# Editing a minibinder against a Bifidobacterium HotDog ACOT-type protein

The target is a HotDog ACOT-type domain-containing protein from Bifidobacterium.

Target sequence: MTESIYKVHIGDFFVEPRMLNHLRITHGGAMIRECDSALGLLAEKYVNGRVLTVSIRDFSFKQRTHVGDRIDFEVTMIATSTHTMTFYVNVLMLGFGRQPVTVGEGVFVFIAVDENFNPSPVPALEVHSSDQEKFIRAVRKRYGLSLDDVAAA

Starting binder: MTQEEVLKLSDEEDVKIIEEIAKHPNAKEIFKKAQKEMDKFFDEGDDEDGSVSISFVYFLLLAAPQASSS

Predicted starting complex, target first:
Amino acid sequence: MTESIYKVHIGDFFVEPRMLNHLRITHGGAMIRECDSALGLLAEKYVNGRVLTVSIRDFSFKQRTHVGDRIDFEVTMIATSTHTMTFYVNVLMLGFGRQPVTVGEGVFVFIAVDENFNPSPVPALEVHSSDQEKFIRAVRKRYGLSLDDVAAA
Amino acid sequence: MTQEEVLKLSDEEDVKIIEEIAKHPNAKEIFKKAQKEMDKFFDEGDDEDGSVSISFVYFLLLAAPQASSS
Repeated sequence: MTESIYKVHIGDFFVEPRMLNHLRITHGGAMIRECDSALGLLAEKYVNGRVLTVSIRDFSFKQRTHVGDRIDFEVTMIATSTHTMTFYVNVLMLGFGRQPVTVGEGVFVFIAVDENFNPSPVPALEVHSSDQEKFIRAVRKRYGLSLDDVAAA
Repeated sequence: MTQEEVLKLSDEEDVKIIEEIAKHPNAKEIFKKAQKEMDKFFDEGDDEDGSVSISFVYFLLLAAPQASSS
């Protein structure tokens, strides 16, 4: 059974002083850069090769974060093409009360490339449960992406 | 092309642009320059932003020498 990328956790770090803006609030660009780095490693593992970030779409922050806040990136692969991978990211703050809170979300698109930056094949997305299928459909609809070919195998 | 126009490109169109640039004799320098400009965009962003959308292909097109097709 092929491992699926459905609500996989790839973050789990504390906001550090170097990530703050002048108001002592986490800089949005710093958060996105952390996510891009962590997600890039996941994508490289998935294709067993090199990847490039192609786009970051509608990455939004719902709550401010500060030094000492614990951040986790919960990611789901929501689409693949011949050479690209599309990931939905839910940015979670873990804290008091042990209830995670969504503080941001967005969509990243990566392309697989070889050493000469030519596009390389990507293993097709596999959907293994109805929960996964429903989640992917909901996210794709929200971001205006095609709903074709999402059904579980 | 503007950044907004590039964000509307299909994955197939993005791949074609990346492939074309990868064939350029200076491809590695173009990719490096584009990455630097994308990083600069993040560093110059607002302290609090409601939504961010960015495309690496846009920065590739800015970094590449103009094609002499005319």

Every structure and binding outcome here comes from computation, with no experiment behind it.

## Round 1: I18->Y and I54->Y

For this variant, we'd expect far weaker binding than the parent's (the best design so far, here the starting one). Binder I18 had rested against target I111, while binder I54 touched target I56 and shared backbone hydrogen bonds with it. The variant could not be placed reliably. Tyrosine may be too bulky at either site.

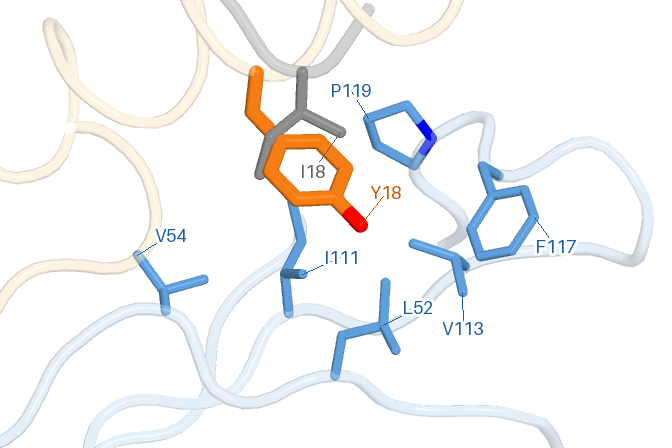
I18->Y near target L52, I111 and F117, with the old side chain gray, the new one orange and target residues blue. The close-ups each come from a single predicted structure, whose polar contacts are dashed; some don't hold up in repeat predictions, and the text doesn't count them.

## Round 2: F31->A

The predicted binding outlook for F31->A was strongly negative. F31, in the binder's third helix, had leaned on target L52 and F117. Alanine left no dependable pose, suggesting that this hydrophobic patch needs a large side chain to cover it.

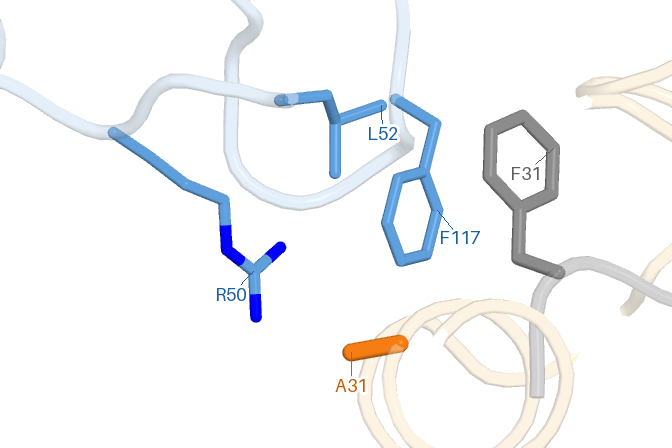
F31->A laid onto the parent's pose, near target R50, L52 and F117.

## Round 3: A22->S

The A22->S variant may well bind more tightly than the parent, going by the prediction. Serine, in the binder's second helix, kept alanine's contact with target F117 and added a hydrogen bond to target N118. A small hydroxyl seems to suit this partly polar loop. This variant became the parent.

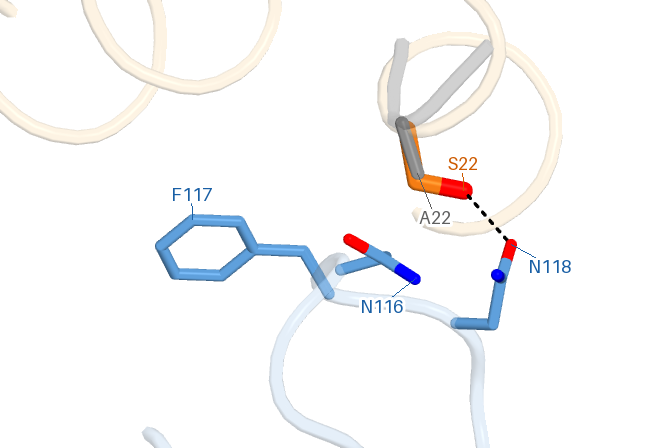
A22->S beside target N116, F117 and N118.

## Round 4: V15->S

The model's output for V15->S was essentially unaltered binding. Valine had nestled against target H83, I111 and P119, which serine only grazed, while binder D11 regained a contact with target T84. Valine's packing appeared dispensable, but the parent stayed.

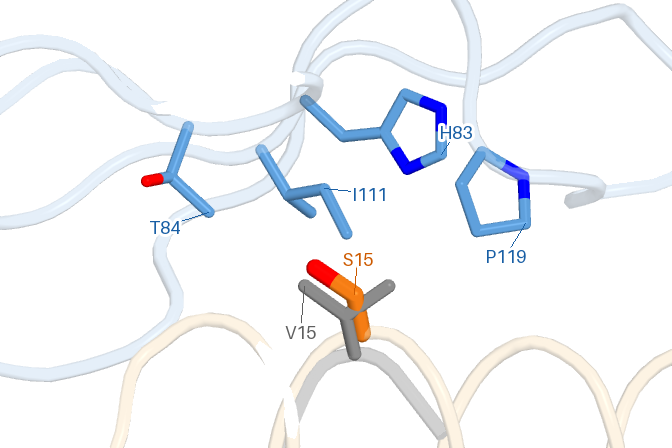
V15->S among target H83, T84, I111 and P119.

## Round 5: S22->L, F31->H, E48->D and S55->M

The computed verdict on this set was a large loss. No trustworthy pose emerged. The edits removed the hydroxyl that bonded to target N118, put a more polar ring at the L52/F117 patch, shortened a loop residue that reached target N21, and enlarged a marginal strand residue. Round 2 makes F31->H a suspect, though it was not tested alone.

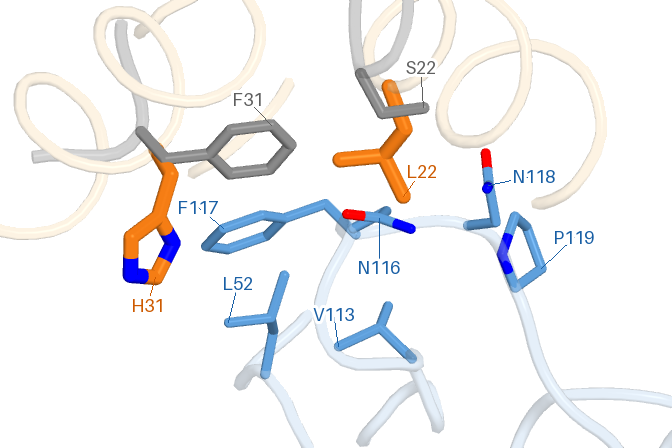
S22->L and F31->H near target L52, F117 and N118.

## Round 6: I18->L

Predicted binding after I18->L was sharply reduced. Leucine still met target I111 and also reached V113 and P119, while binder K28 lost touch with target F117. These contacts don't explain so large a drop. Isoleucine's particular branching may matter here.

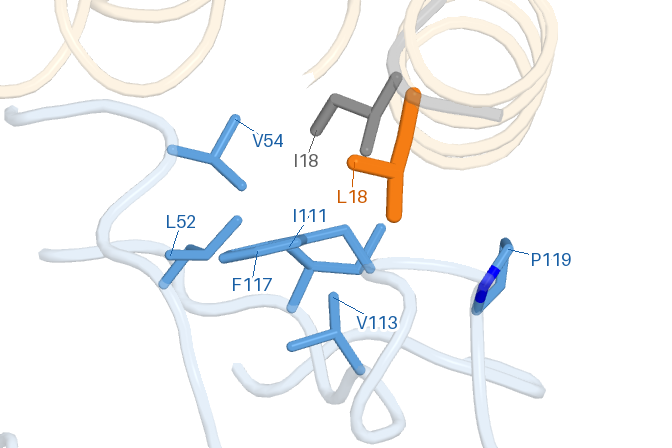
I18->L near target I111, V113, F117 and P119.

## Round 7: L7->H and D39->V

For this pair, we'd expect weaker binding than the parent's. Binder L7's faint contact with target R57 disappeared, although binder D11 gained a salt bridge to that arginine. Binder D39 had made a backbone hydrogen bond with target R33, which valine merely brushed. Removing an acid beside an arginine is a plausible cost, but either edit could be responsible.

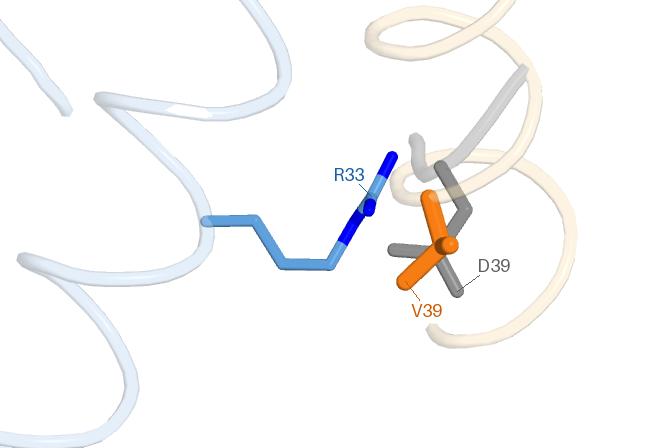
D39->V beside target R33.

## Round 8: L9->I, E19->A, D39->R and F42->M

The modelled outlook for these edits was strongly negative. The complex had no credible pose. In the parent, binder L9 skimmed target R57, E19 touched target P119, and F42 lay across target G29, I32, R33 and I56. Losing that ring could have hurt, as could placing an arginine next to target R33.

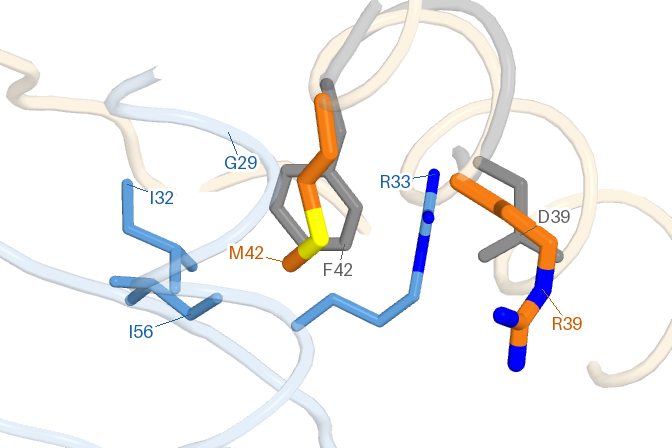
F42->M and D39->R near target G29, I32, R33 and I56.

## Round 9: I54->E

Taken alone, I54->E was predicted to bind far less tightly than the parent. The binder's strand kept its backbone pairing with target I56, but the pose shifted. Binder D14, V15 and S22 lost contacts with target V54, I111 and F117, respectively. A charge beside hydrophobic I56 is probably hard to accommodate.

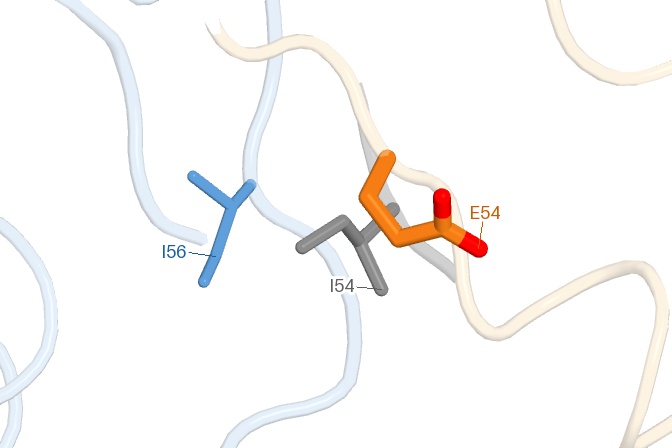
I54->E beside target I56.

## Round 10: E19->A and G45->V

The model's output for this pair was greatly improved binding. Alanine preserved the contact with target P119. Binder G45, in a loop, had made no lasting contact, whereas valine settled against target G29, I32 and F61. Nearby, binder G50 gained backbone pairing with target F61, and binder D47 touched it too. A better-anchored loop is an appealing explanation, though E19->A may have contributed. Both edits were carried forward.

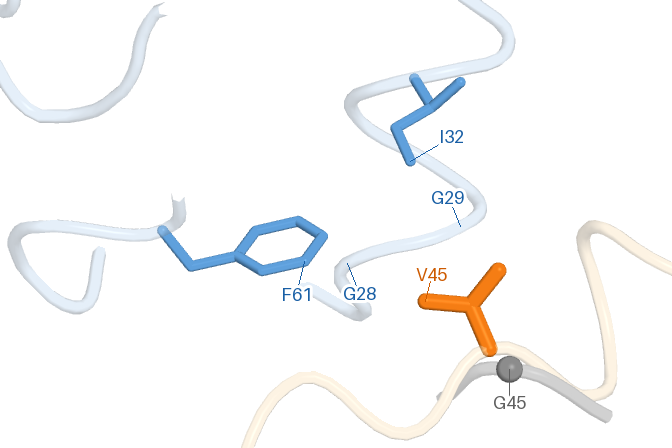
G45->V against target G28, G29, I32 and F61.

## Round 11: D11->N, G50->D, I54->V and P65->A

The computed verdict here was a gain. Binder positions 50 and 54 kept their backbone pairing with target F61 and I56, and the smaller valine still touched I56. N11 remained peripheral, and A65 stayed away from the target.

Elsewhere, binder D47 gained a hydrogen bond to target N21, and binder V52 regained contact with target I32, while binder V45 let go of I32 and F61. No single edit can be credited, and all four entered the parent.

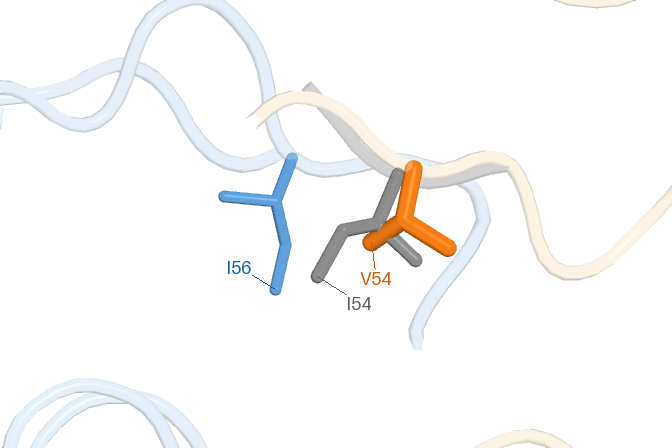
I54->V beside target I56.

## Round 12: K33->L and D49->K

Predicted binding after these edits was about unchanged. Binder position 33 had no steady contact with either residue, and position 49 only grazed target F61 with either charge. Both probably lie too far out to matter much. Neither edit was kept.

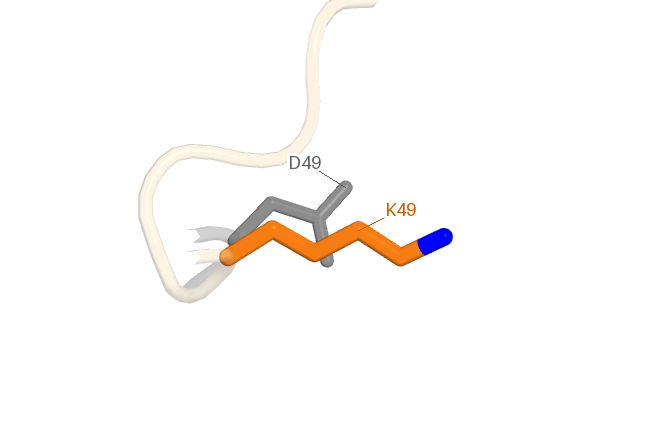
D49->K, with no target residue close enough to draw.

## Round 13: N26->D, D50->P, S51->E and Q66->E

For this variant, we'd expect binding on par with the parent's. Binder positions 26 and 66 stayed off the interface. Proline preserved the pairing with target F61, plausibly through its carbonyl. Binder E51 still touched target S60 but brought a like charge near target D58, with no evident net cost. The parent stayed.

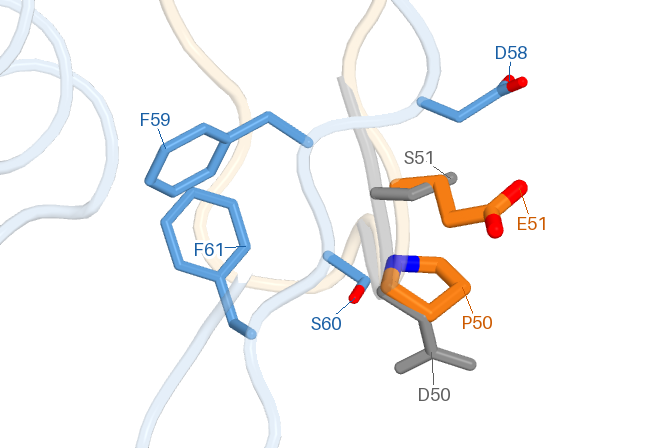
S51->E and D50->P along target D58, F59, S60 and F61.

## Round 14: M38->L

The predicted outlook for M38->L was neutral. Methionine had reached from the binder's third helix to target I56, while leucine only skimmed target T53. That contact with I56 seemed expendable, perhaps because binder F42 and V54 also covered it. The edit was not kept.

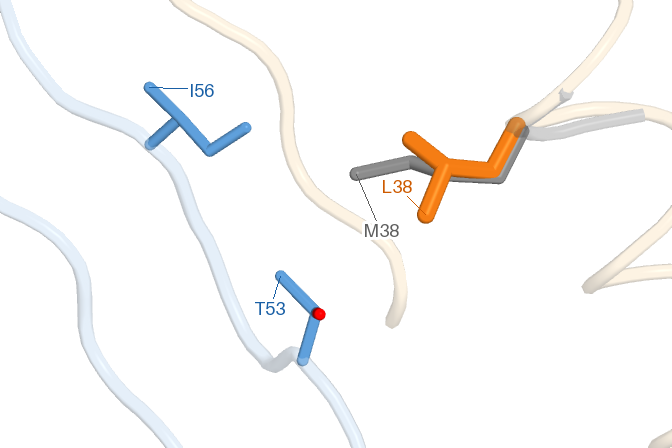
M38->L near target T53 and I56.

## Round 15: K23->S and Q35->M

This variant may well bind as tightly as the parent, by the model's estimate. Binder position 23 remained out of contact. Glutamine at 35 had grazed target L52, and methionine pressed against both L52 and F117, while binder S22 switched its hydrogen bond from target N118 to the F117 backbone. Extra packing on a patch already covered by binder F31 brought no clear benefit, and the parent stayed.

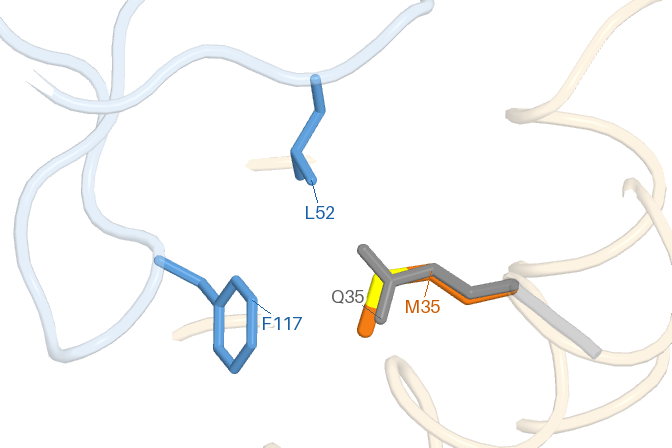
Q35->M beside target L52 and F117.

## Round 16: S51->W and V52->E

The model's output for this pair was impaired binding. Binder V52 had touched target I32 and F61 and paired with the backbone of target D58 and F59. Glutamate did neither, and the pairing between binder D50 and target F61 also vanished. Tryptophan left target S60 for I32, I56, F59 and F61, but its packing apparently could not make up for the disrupted strand.

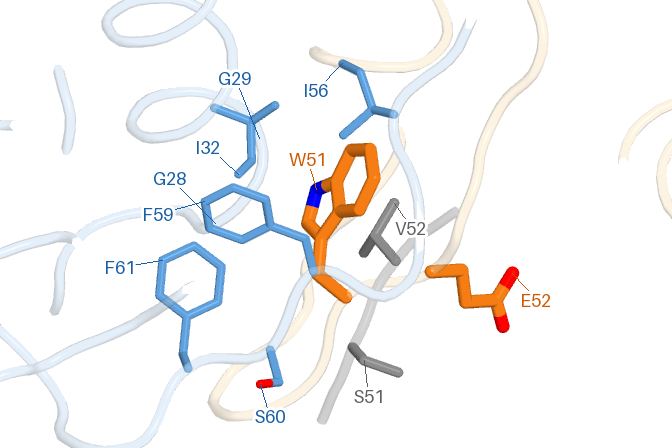
V52->E and S51->W near target I32, I56, F59, S60 and F61.

## Round 17: F31->W, V45->Y, V52->F and F56->D

The computed verdict on this set was a large loss. The pose shifted, although binder W31 still covered target L52 and F117. Y45 traded target H27 and G29 for I32, and F52 touched target F61 without the old backbone pairing. Binder F56 had both paired with and leaned on target V54, whereas aspartate lost those contacts and sat near negatively charged target D58. Broken strand pairing is a likely cause, though the edits cannot be separated.

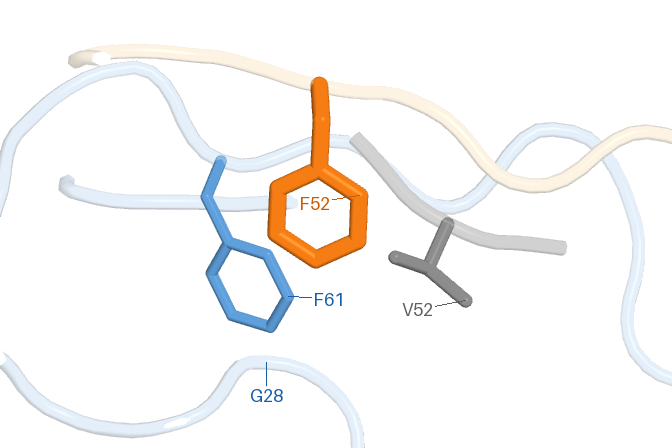
V52->F near target G28 and F61, with the old binder laid onto the new pose.

## What this target wants

The best design came from round 11 and carried D11->N, E19->A, A22->S, G45->V, G50->D, I54->V and P65->A. It had a confidently modelled interface and far better predicted binding than the start.

Final binder: MTQEEVLKLSNEEDVKIIAEISKHPNAKEIFKKAQKEMDKFFDEVDDEDDSVSVSFVYFLLLAAAQASSS

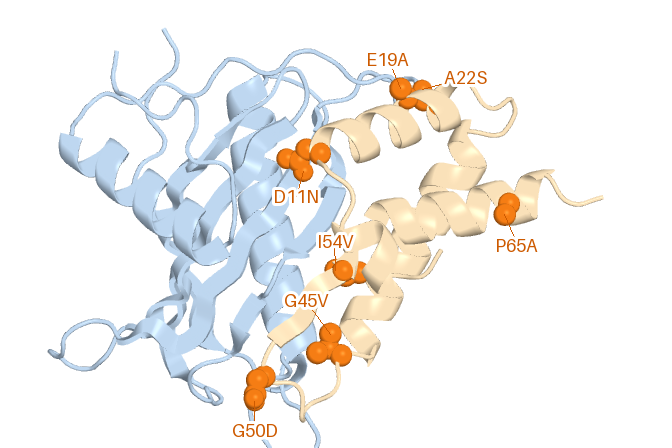
The final complex, with the target pale blue, the binder pale orange and side chains that differ from the start as orange spheres.

The predictions favor a binder strand that pairs with the target's backbone, running from binder position 50 at target F61 to position 56 at target V54. The best design lined this stretch with hydrophobic side chains: valines at 52 and 54, and phenylalanine at 56.

On the binder's helices, they favor isoleucine at 18 against target I111, a large hydrophobic ring at 31 over target L52 and F117, and serine at 22 beside target N118. Binder F42 over target I32 and I56, the acids D39 and D43 by target R33, and V45 near target G29 also look worth keeping, though none was tested alone. Binder positions 15 and 38 tolerated the substitutions tried.

The predictions argue against stripping the ring from binder position 31, swapping I18 even for leucine, or putting an acid at 54. Acids at 52 and 56 also look risky, as does any added bulk that comes at the expense of strand pairing.